# Shaping a minibinder for an ATP-cone domain

How do you grip a surface where greasy side chains lie right beside charged ones? Covering hydrophobic groups is usually favorable, but taking water away from a charge has a cost. That is the problem posed by our target, an ATP-cone domain-containing protein from Methanobacterium.

Here is the target: MTDVIKRNGKKEPFSEQKVKNSVESAVKDAGYRTHAKKRLIDKTLKDLNQAVQGKEEISSAKIRNIVINELEQEWDGDQVPVARAWLNYELKHGIIYQE

And here is our 80-residue starting binder: MNKSKQSVERVKELAKILPPAEIVKKLAKDFEKSPSEETAYYLGRALTYIYAEFGDKGSDEFKKAMREALALFKKVLLGQ

Computed backbone of the complex, before any changes:
Amino acid sequence: MTDVIKRNGKKEPFSEQKVKNSVESAVKDAGYRTHAKKRLIDKTLKDLNQAVQGKEEISSAKIRNIVINELEQEWDGDQVPVARAWLNYELKHGIIYQE
Amino acid sequence: MNKSKQSVERVKELAKILPPAEIVKKLAKDFEKSPSEETAYYLGRALTYIYAEFGDKGSDEFKKAMREALALFKKVLLGQ
Repeated sequence: MTDVIKRNGKKEPFSEQKVKNSVESAVKDAGYRTHAKKRLIDKTLKDLNQAVQGKEEISSAKIRNIVINELEQEWDGDQVPVARAWLNYELKHGIIYQE
Repeated sequence: MNKSKQSVERVKELAKILPPAEIVKKLAKDFEKSPSEETAYYLGRALTYIYAEFGDKGSDEFKKAMREALALFKKVLLGQ
């Protein structure tokens, strides 16, 4: 079981579902249906789960960087619309969660 | 050209000569000169990298600089 260490030093259990929900919201905010980006969502969660595997703890900052690295591989033209939507939301609200 | 990779590469170059707190302050000043949705993304992308790389063991000055940069980010996006 992996704990997430937030910027304020507080811990909470790692939740794949929280990350999935945030990515699905970003997919919708970018103008896609979630099934249209199922491969992106699934790959992002797979790579994140592999990164936390076997660790007792991981910082929330590291999780954010892993997620954004994956999302910005999904281009639409010369844009990264899912990554942009996700980053704007996460930076806006992640500070509110006492990061 | 992927400008988000350019933002991360700029942070890596600055890290050779500046402490993390000074990098954050410099990036925030640069963003403040030309605020837009595009420059907000590049700032946000760079800050995400910096915090992942340096944040777990960061000084109080670094943490303060990060809070101020993120407050500026929110002000531009939310408060206009």

Every structure and outcome here reflects a computer model's judgment, and none comes from an experiment. Each variant mutates the current lead, the best binder so far, and its mutations carry forward only if it takes over.

## 1. Positions 45 and 48

We begin in the binder's third helix, with lysine in place of Arg45 and histidine in place of Thr48. The arginine hydrogen-bonds to target Asn65, rests against Ile68 and forms a salt bridge with Glu72; the threonine touches target Arg64 and Asn65.

The result is a large predicted loss, with no reliable bound arrangement. Lysine may fail to reproduce arginine's network, or histidine may crowd its neighbors.

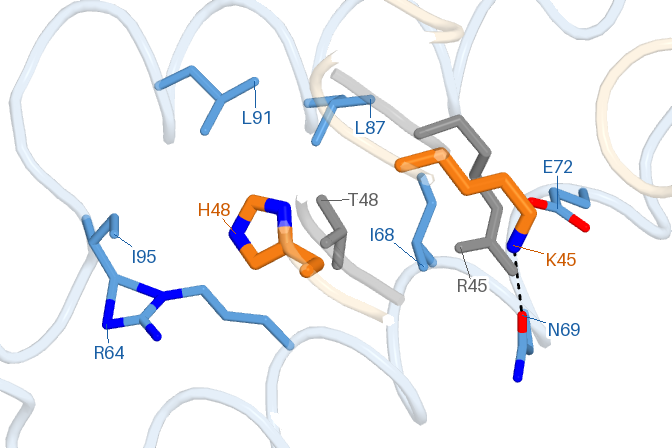
Lysine in place of Arg45 and histidine in place of Thr48 near target Arg64, Ile68 and Glu72, with old side chains gray, new ones orange and target residues blue. These views use one predicted model apiece and draw its polar contacts as dashes; the text counts only contacts that most of the models share.

## 2. Positions 45 and 67

Now take leucine in place of that same Arg45, and aspartate in place of Arg67, which grazes target Arg7 from the fourth helix.

By the model, this variant is far less likely to bind, and its placement is uncertain. Leucine cannot supply arginine's polar bonds, though the charge reversal could also contribute.

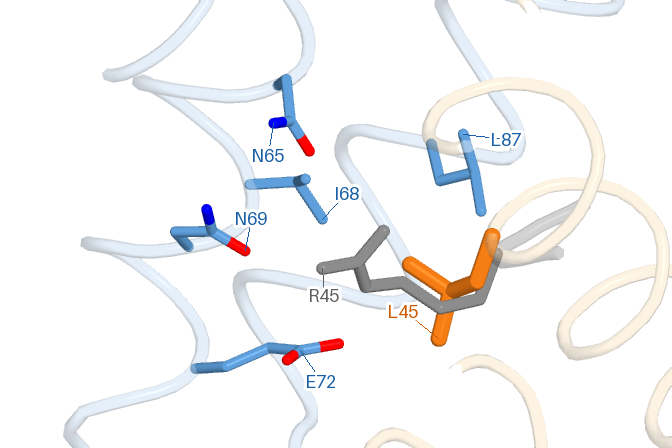
Leucine in place of Arg45, near target Asn65, Ile68 and Glu72.

## 3. Position 48

What about tryptophan in place of Thr48, against target Arg64 and Asn65?

This is predicted to diminish binding sharply, and no convincing complex emerges. Together with the histidine variant, it suggests there is room here only for something small.

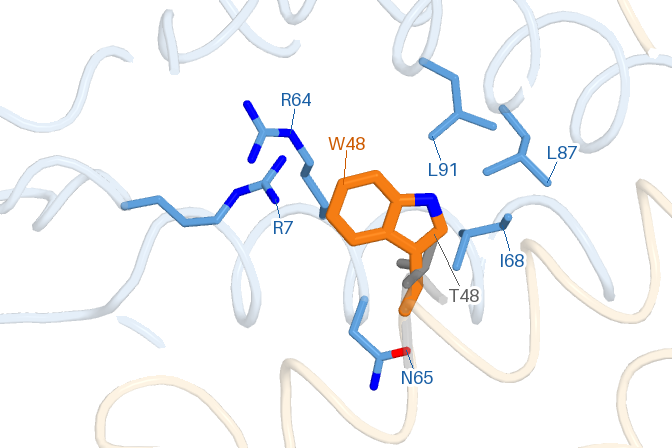
Tryptophan in place of Thr48, near target Arg64, Asn65 and Leu87.

## 4. Positions 38 and 63

Next come asparagine in place of third-helix Glu38, which just brushes target Arg84, and phenylalanine in place of fourth-helix Lys63, which has no regular partner.

We get a predicted gain, and this becomes the current lead. Asn38 hydrogen-bonds to target Arg84, Phe63 lies against target Arg7, and binder Leu70 now meets target Leu91. Both mutations add contacts, so either could be responsible.

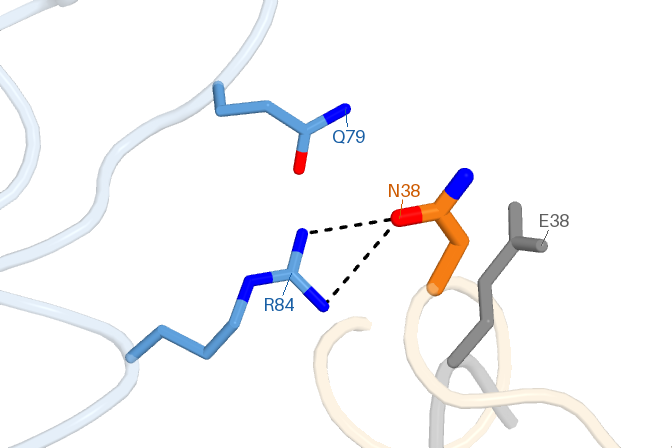
Asparagine in place of Glu38, near target Gln79 and Arg84.

## 5. Positions 5 and 41

Here we have methionine in place of first-helix Lys5, which makes no lasting contact, and isoleucine in place of third-helix Tyr41. The tyrosine hydrogen-bonds to target Glu72 and covers Val80, Arg84 and Leu87.

Predicted binding falls steeply, leaving no trustworthy complex to inspect. Perhaps a short, branched side chain cannot span the patch that the ring covers.

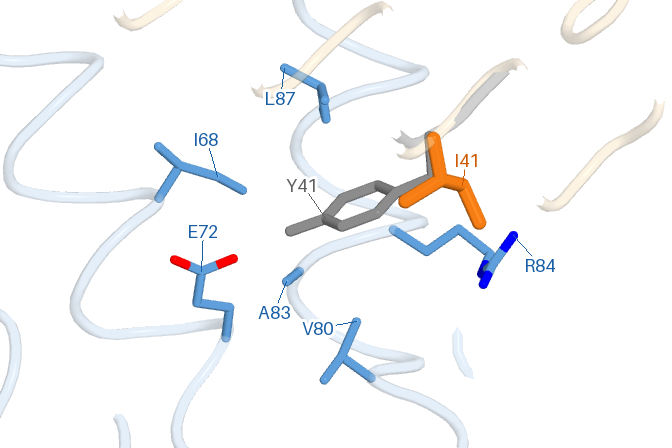
Isoleucine in place of Tyr41, overlaid on the earlier pose near target Val80, Arg84 and Leu87.

## 6. Position 74

Consider proline in place of Lys74, a fourth-helix residue leaning on target Lys92.

The model finds this variant less likely to bind and cannot place it confidently. Proline lacks the backbone hydrogen that helices rely on, so it probably disturbs this one.

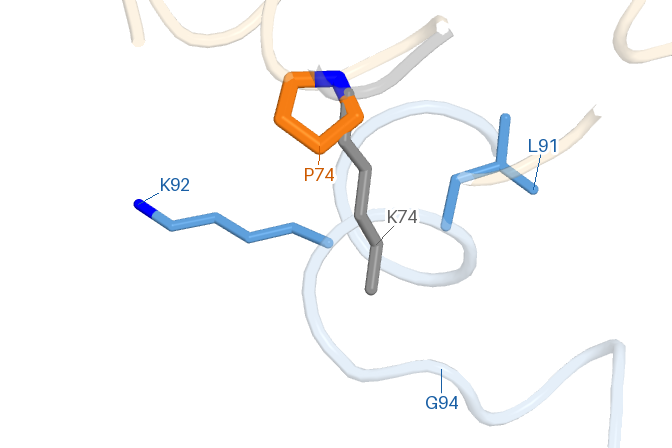
Proline in place of Lys74, overlaid on the earlier pose near target Leu91 and Lys92.

## 7. Positions 41 and 51

This variant has phenylalanine in place of Tyr41, removing the hydroxyl that bonds to target Glu72, and aspartate in place of Tyr51. That second tyrosine, also in helix three, hydrogen-bonds to target Arg7 and touches Ala61, Ile96 and Tyr97.

The predicted gain is large, and both mutations stay. Phe41 covers target Val80, Ala83, Arg84 and Leu87. Asp51 forms salt bridges with target Arg7 and Arg64, plus a backbone hydrogen bond with Arg7. Binder Asp56 also pairs with that arginine, and binder Ala52 gains a backbone hydrogen bond with target Lys62. Plausibly, each patch now meets matching chemistry, hydrophobic at one and acidic at the other.

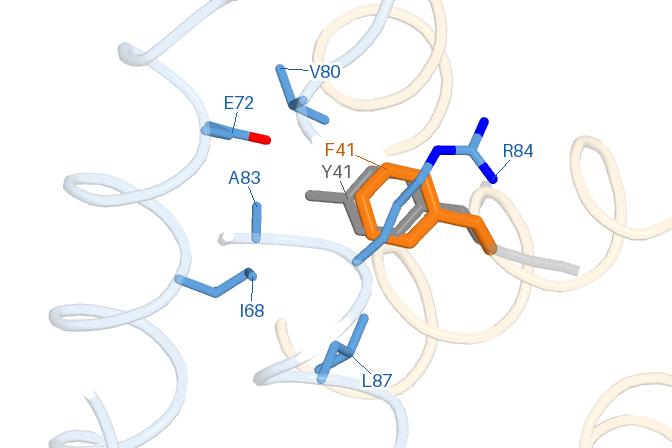
Phenylalanine in place of Tyr41, near target Val80, Ala83, Arg84 and Leu87.

## 8. Position 74

Now try glutamine in place of Lys74, beside target Lys92.

Predicted binding is essentially unchanged, so the current lead stands. Gln74 hydrogen-bonds to the backbone of target Leu91, while binder Ala52 and Leu70 lose their respective links to target Lys62 and Ile95. These changes may cancel, and lysine itself seems dispensable.

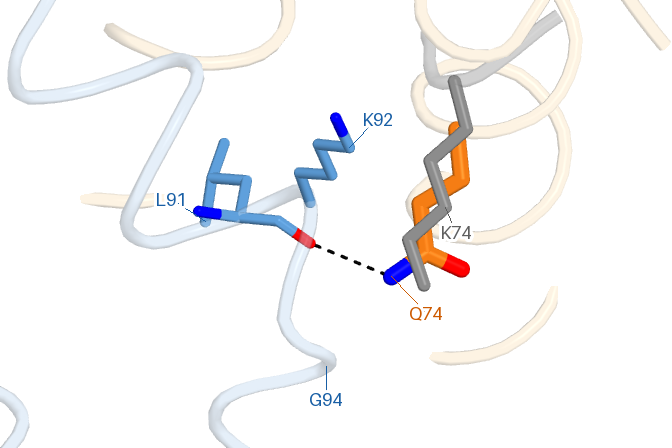
Glutamine in place of Lys74, near target Leu91 and Lys92.

## 9. Positions 38 and 73

Take tyrosine in place of Asn38, the hydrogen-bond partner of target Arg84, and asparagine in place of Phe73, which meets target Leu91 from helix four.

A large predicted loss follows. Tyr38 touches target Gln79 instead, Asn73 hardly reaches Leu91, and several polar links to target Arg7 and Lys62 vanish. Weakening two footholds may shift the whole binder.

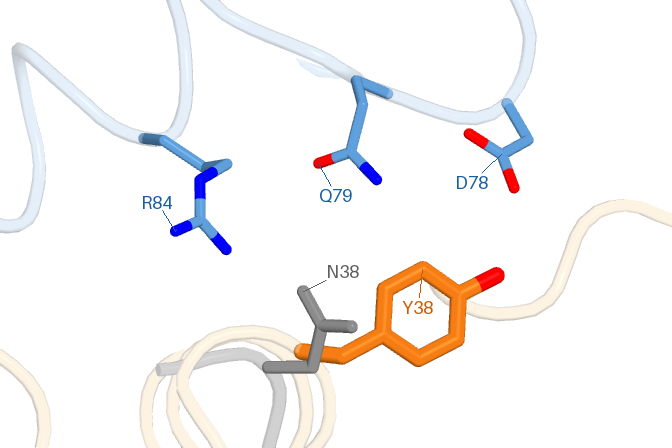
Tyrosine in place of Asn38, near target Gln79 and Arg84.

## 10. Position 5

Back in helix one, we put glutamine in place of Lys5, which now skims target Glu72.

This is predicted to boost binding, giving us a new lead. Gln5 and binder Ser4 both settle against Glu72, and binder Asn2 hydrogen-bonds to its backbone. The neutral side chain may let this end of the binder sit closer.

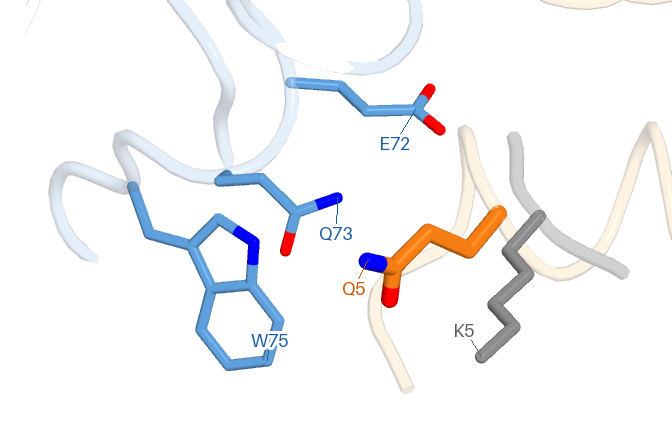
Glutamine in place of Lys5, near target Glu72 and Trp75.

## 11. Positions 4 and 41

Next is alanine in place of Ser4, which hydrogen-bonds to target Glu72, with leucine in place of Phe41, the ring over target Val80, Ala83, Arg84 and Leu87.

Binding becomes much less likely, by the model, despite new contacts elsewhere. Ala4 loses the hydrogen bond, and Leu41 keeps only Arg84. As with isoleucine, hydrophobicity without a ring may be insufficient, although the missing serine clouds that reading.

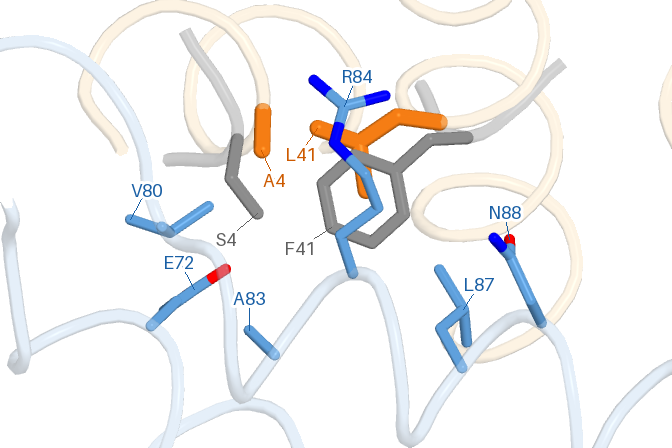
Leucine in place of Phe41 and alanine in place of Ser4, near target Glu72, Arg84 and Leu87.

## 12. Positions 41 and 49

Suppose we have tyrosine in place of Phe41 on that patch, and histidine in place of Tyr49, which lightly touches target Asn65 from helix three.

The pair gives a predicted loss. Tyr41 regains its bond to target Glu72 but leaves Val80 and Ala83, while His49 stays marginal. Binder residues 2, 4 and 5 lose contacts with Glu72, so the hydroxyl may compete with them.

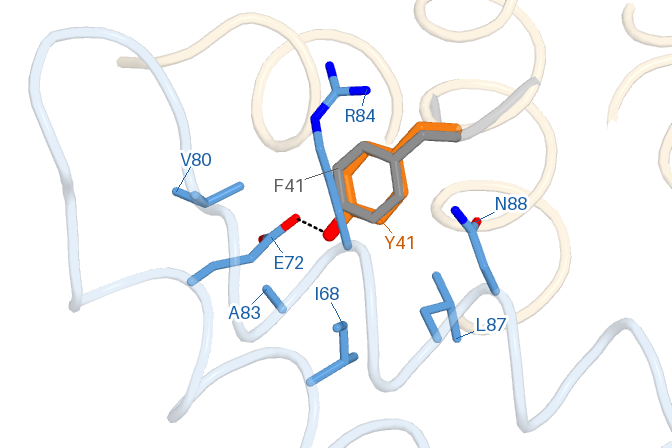
Tyrosine in place of Phe41, near target Glu72, Val80 and Ala83.

## 13. Position 62

Here is valine in place of Phe62, a fourth-helix residue with no consistent target contact.

The mutation is predicted to diminish binding. Val62 also stays clear of the target, and binder Gly55 even gains a backbone hydrogen bond with target Arg7. The contacts don't explain this; perhaps phenylalanine supports the binder's own fold.

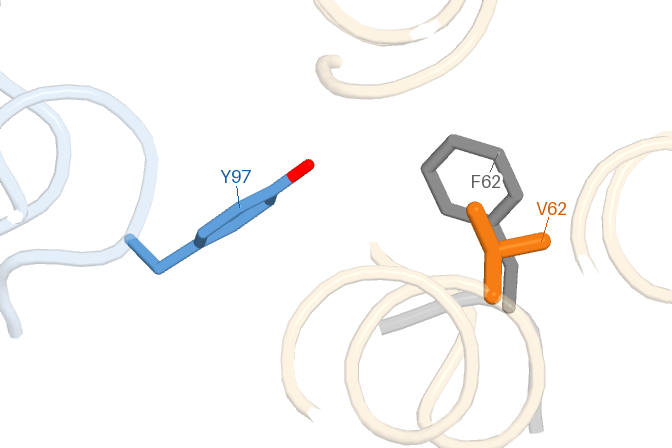
Valine in place of Phe62, with target Tyr97.

## 14. Positions 49 and 63

Now combine valine in place of Tyr49, at the edge of target Asn65, with asparagine in place of Phe63, which currently rests on target Tyr97.

The predicted loss is large. Val49 remains peripheral, Asn63 leaves Tyr97 and only grazes target Arg7, and the binder's first residues lose contacts with target Glu72. Lost aromatic packing is a plausible cause, though not isolated.

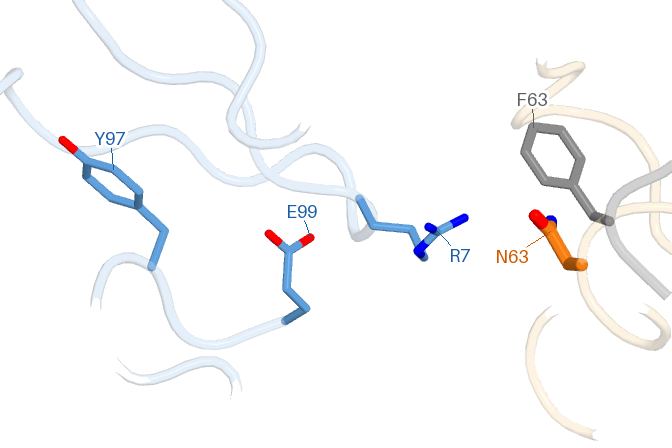
Asparagine in place of Phe63, near target Arg7 and Tyr97.

## 15. Positions 62 and 67

This variant carries tyrosine in place of Phe62, still without a target partner, and lysine in place of Arg67, which now touches target Tyr97 and forms a salt bridge with Glu99.

By the model, it is less likely to bind. Neither new residue holds the target, and binder Asn2 and Ser4 lose contacts with target Glu72. Lysine keeps the charge but may lack the reach.

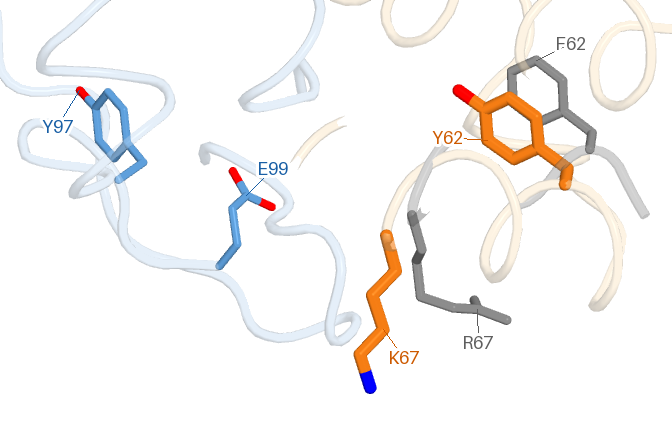
Lysine in place of Arg67 and tyrosine in place of Phe62, with target Tyr97 and Glu99.

## 16. Positions 56 and 62

Consider glutamine in place of Asp56, a loop residue bridging target Arg7 and Lys62, plus tryptophan in place of the noncontacting Phe62.

Predicted binding drops markedly. Gln56 touches target Ser59 with both salt bridges gone, and Trp62 scarcely reaches Arg7. Removing the charge probably hurts, and tryptophan's bulk may add strain.

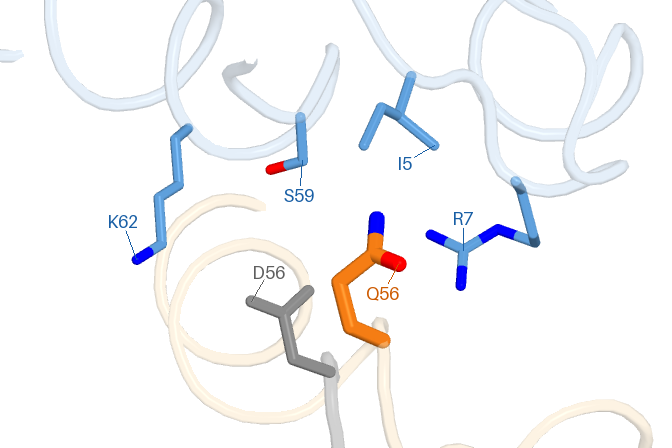
Glutamine in place of Asp56, near target Arg7, Ser59 and Lys62.

## 17. Positions 38 and 63

Next come tryptophan in place of Asn38, which bonds to target Arg84, and arginine in place of Phe63, against target Tyr97.

Together they bring a heavy predicted loss. Trp38 hydrogen-bonds to target Gln79 and touches Val80 and Arg84, and binder Glu37 pairs with Arg84, but Arg63 finds no partner. The added contacts apparently cannot offset losing the ring and the asparagine's bond.

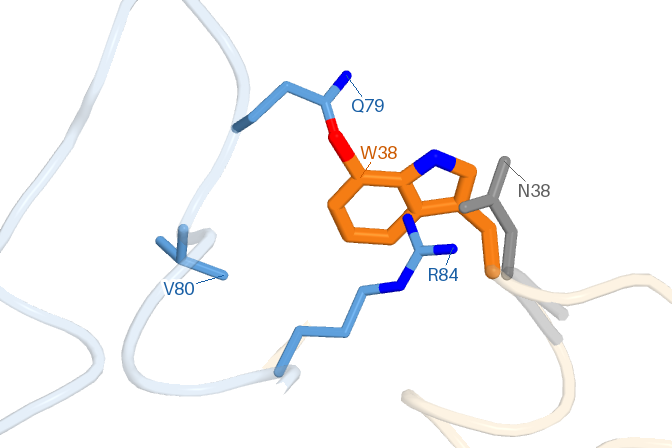
Tryptophan in place of Asn38, near target Gln79, Val80 and Arg84.

## 18. Positions 2 and 78

Now take serine in place of Asn2, a loop residue touching target Trp75 and bonding to the Glu72 backbone, and tyrosine in place of fourth-helix Leu78, against target Lys92.

The model rates this variant more likely to bind, and it becomes the current lead. Ser2 keeps only Trp75. Tyr78 retains Lys92 and adds packing on target Asn88 and a hydrogen bond to its backbone. That extra anchor may outweigh the lost bond, though the mutations aren't tested separately.

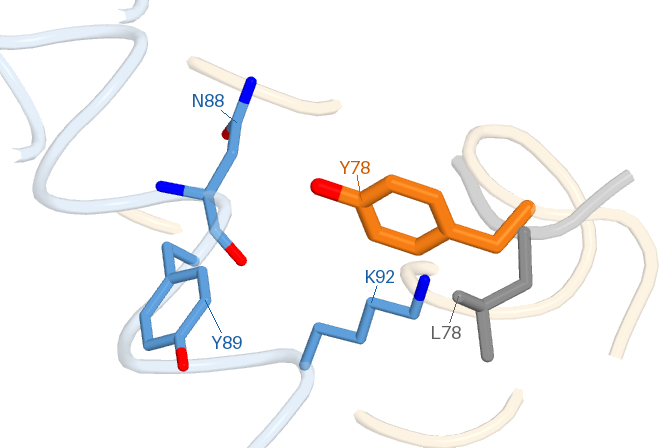
Tyrosine in place of Leu78, near target Asn88 and Lys92.

## 19. Positions 2 and 63

Here we have methionine in place of Ser2, beside target Trp75, and tyrosine in place of Phe63, which touches target Arg7 and Tyr97.

Predicted binding holds level, so neither mutation is kept. Met2 spreads across target Trp75, Gln79 and Val80, while Tyr63 retains only Tyr97. Either ring may serve at position 63, or the two effects may balance.

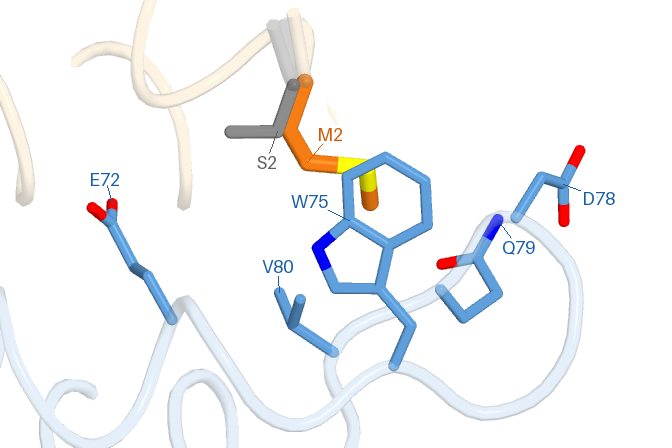
Methionine in place of Ser2, near target Trp75, Gln79 and Val80.

## What the target asks of a binder

The best design is variant 18, which the model places confidently and finds far more likely to bind than the start. It combines Ser2, Gln5, Asn38, Phe41, Asp51, Phe63 and Tyr78.

Its sequence is: MSKSQQSVERVKELAKILPPAEIVKKLAKDFEKSPSENTAFYLGRALTYIDAEFGDKGSDEFFKAMREALALFKKVLYGQ

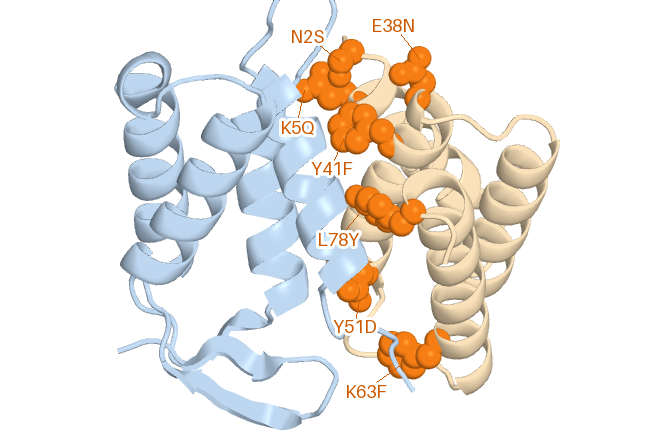
The final complex, with the target pale blue, the binder pale orange and side chains that differ from the start as orange spheres.

Along the binder's third helix, the predictions favor asparagine at 38 for target Arg84, phenylalanine at 41 over the hydrophobic patch, arginine at 45 for target Asn65 and Glu72, and a compact threonine at 48. They favor aspartates at 51 and 56, facing the target's basic cluster of Arg7, Lys62 and Arg64.

On the fourth helix, they favor an aromatic ring at 63 and arginine at 67 against target Tyr97, phenylalanines at 62 and 73, and tyrosine at 78 reaching target Asn88. Near target Glu72, they prefer neutral, polar side chains at 4 and 5.

Many of these preferences rest on paired mutations, so hold them loosely. Still, the predictions argue against bulk at 38 or 48, aliphatic replacements at 41, proline at 74, and removing charges that have partners on the target.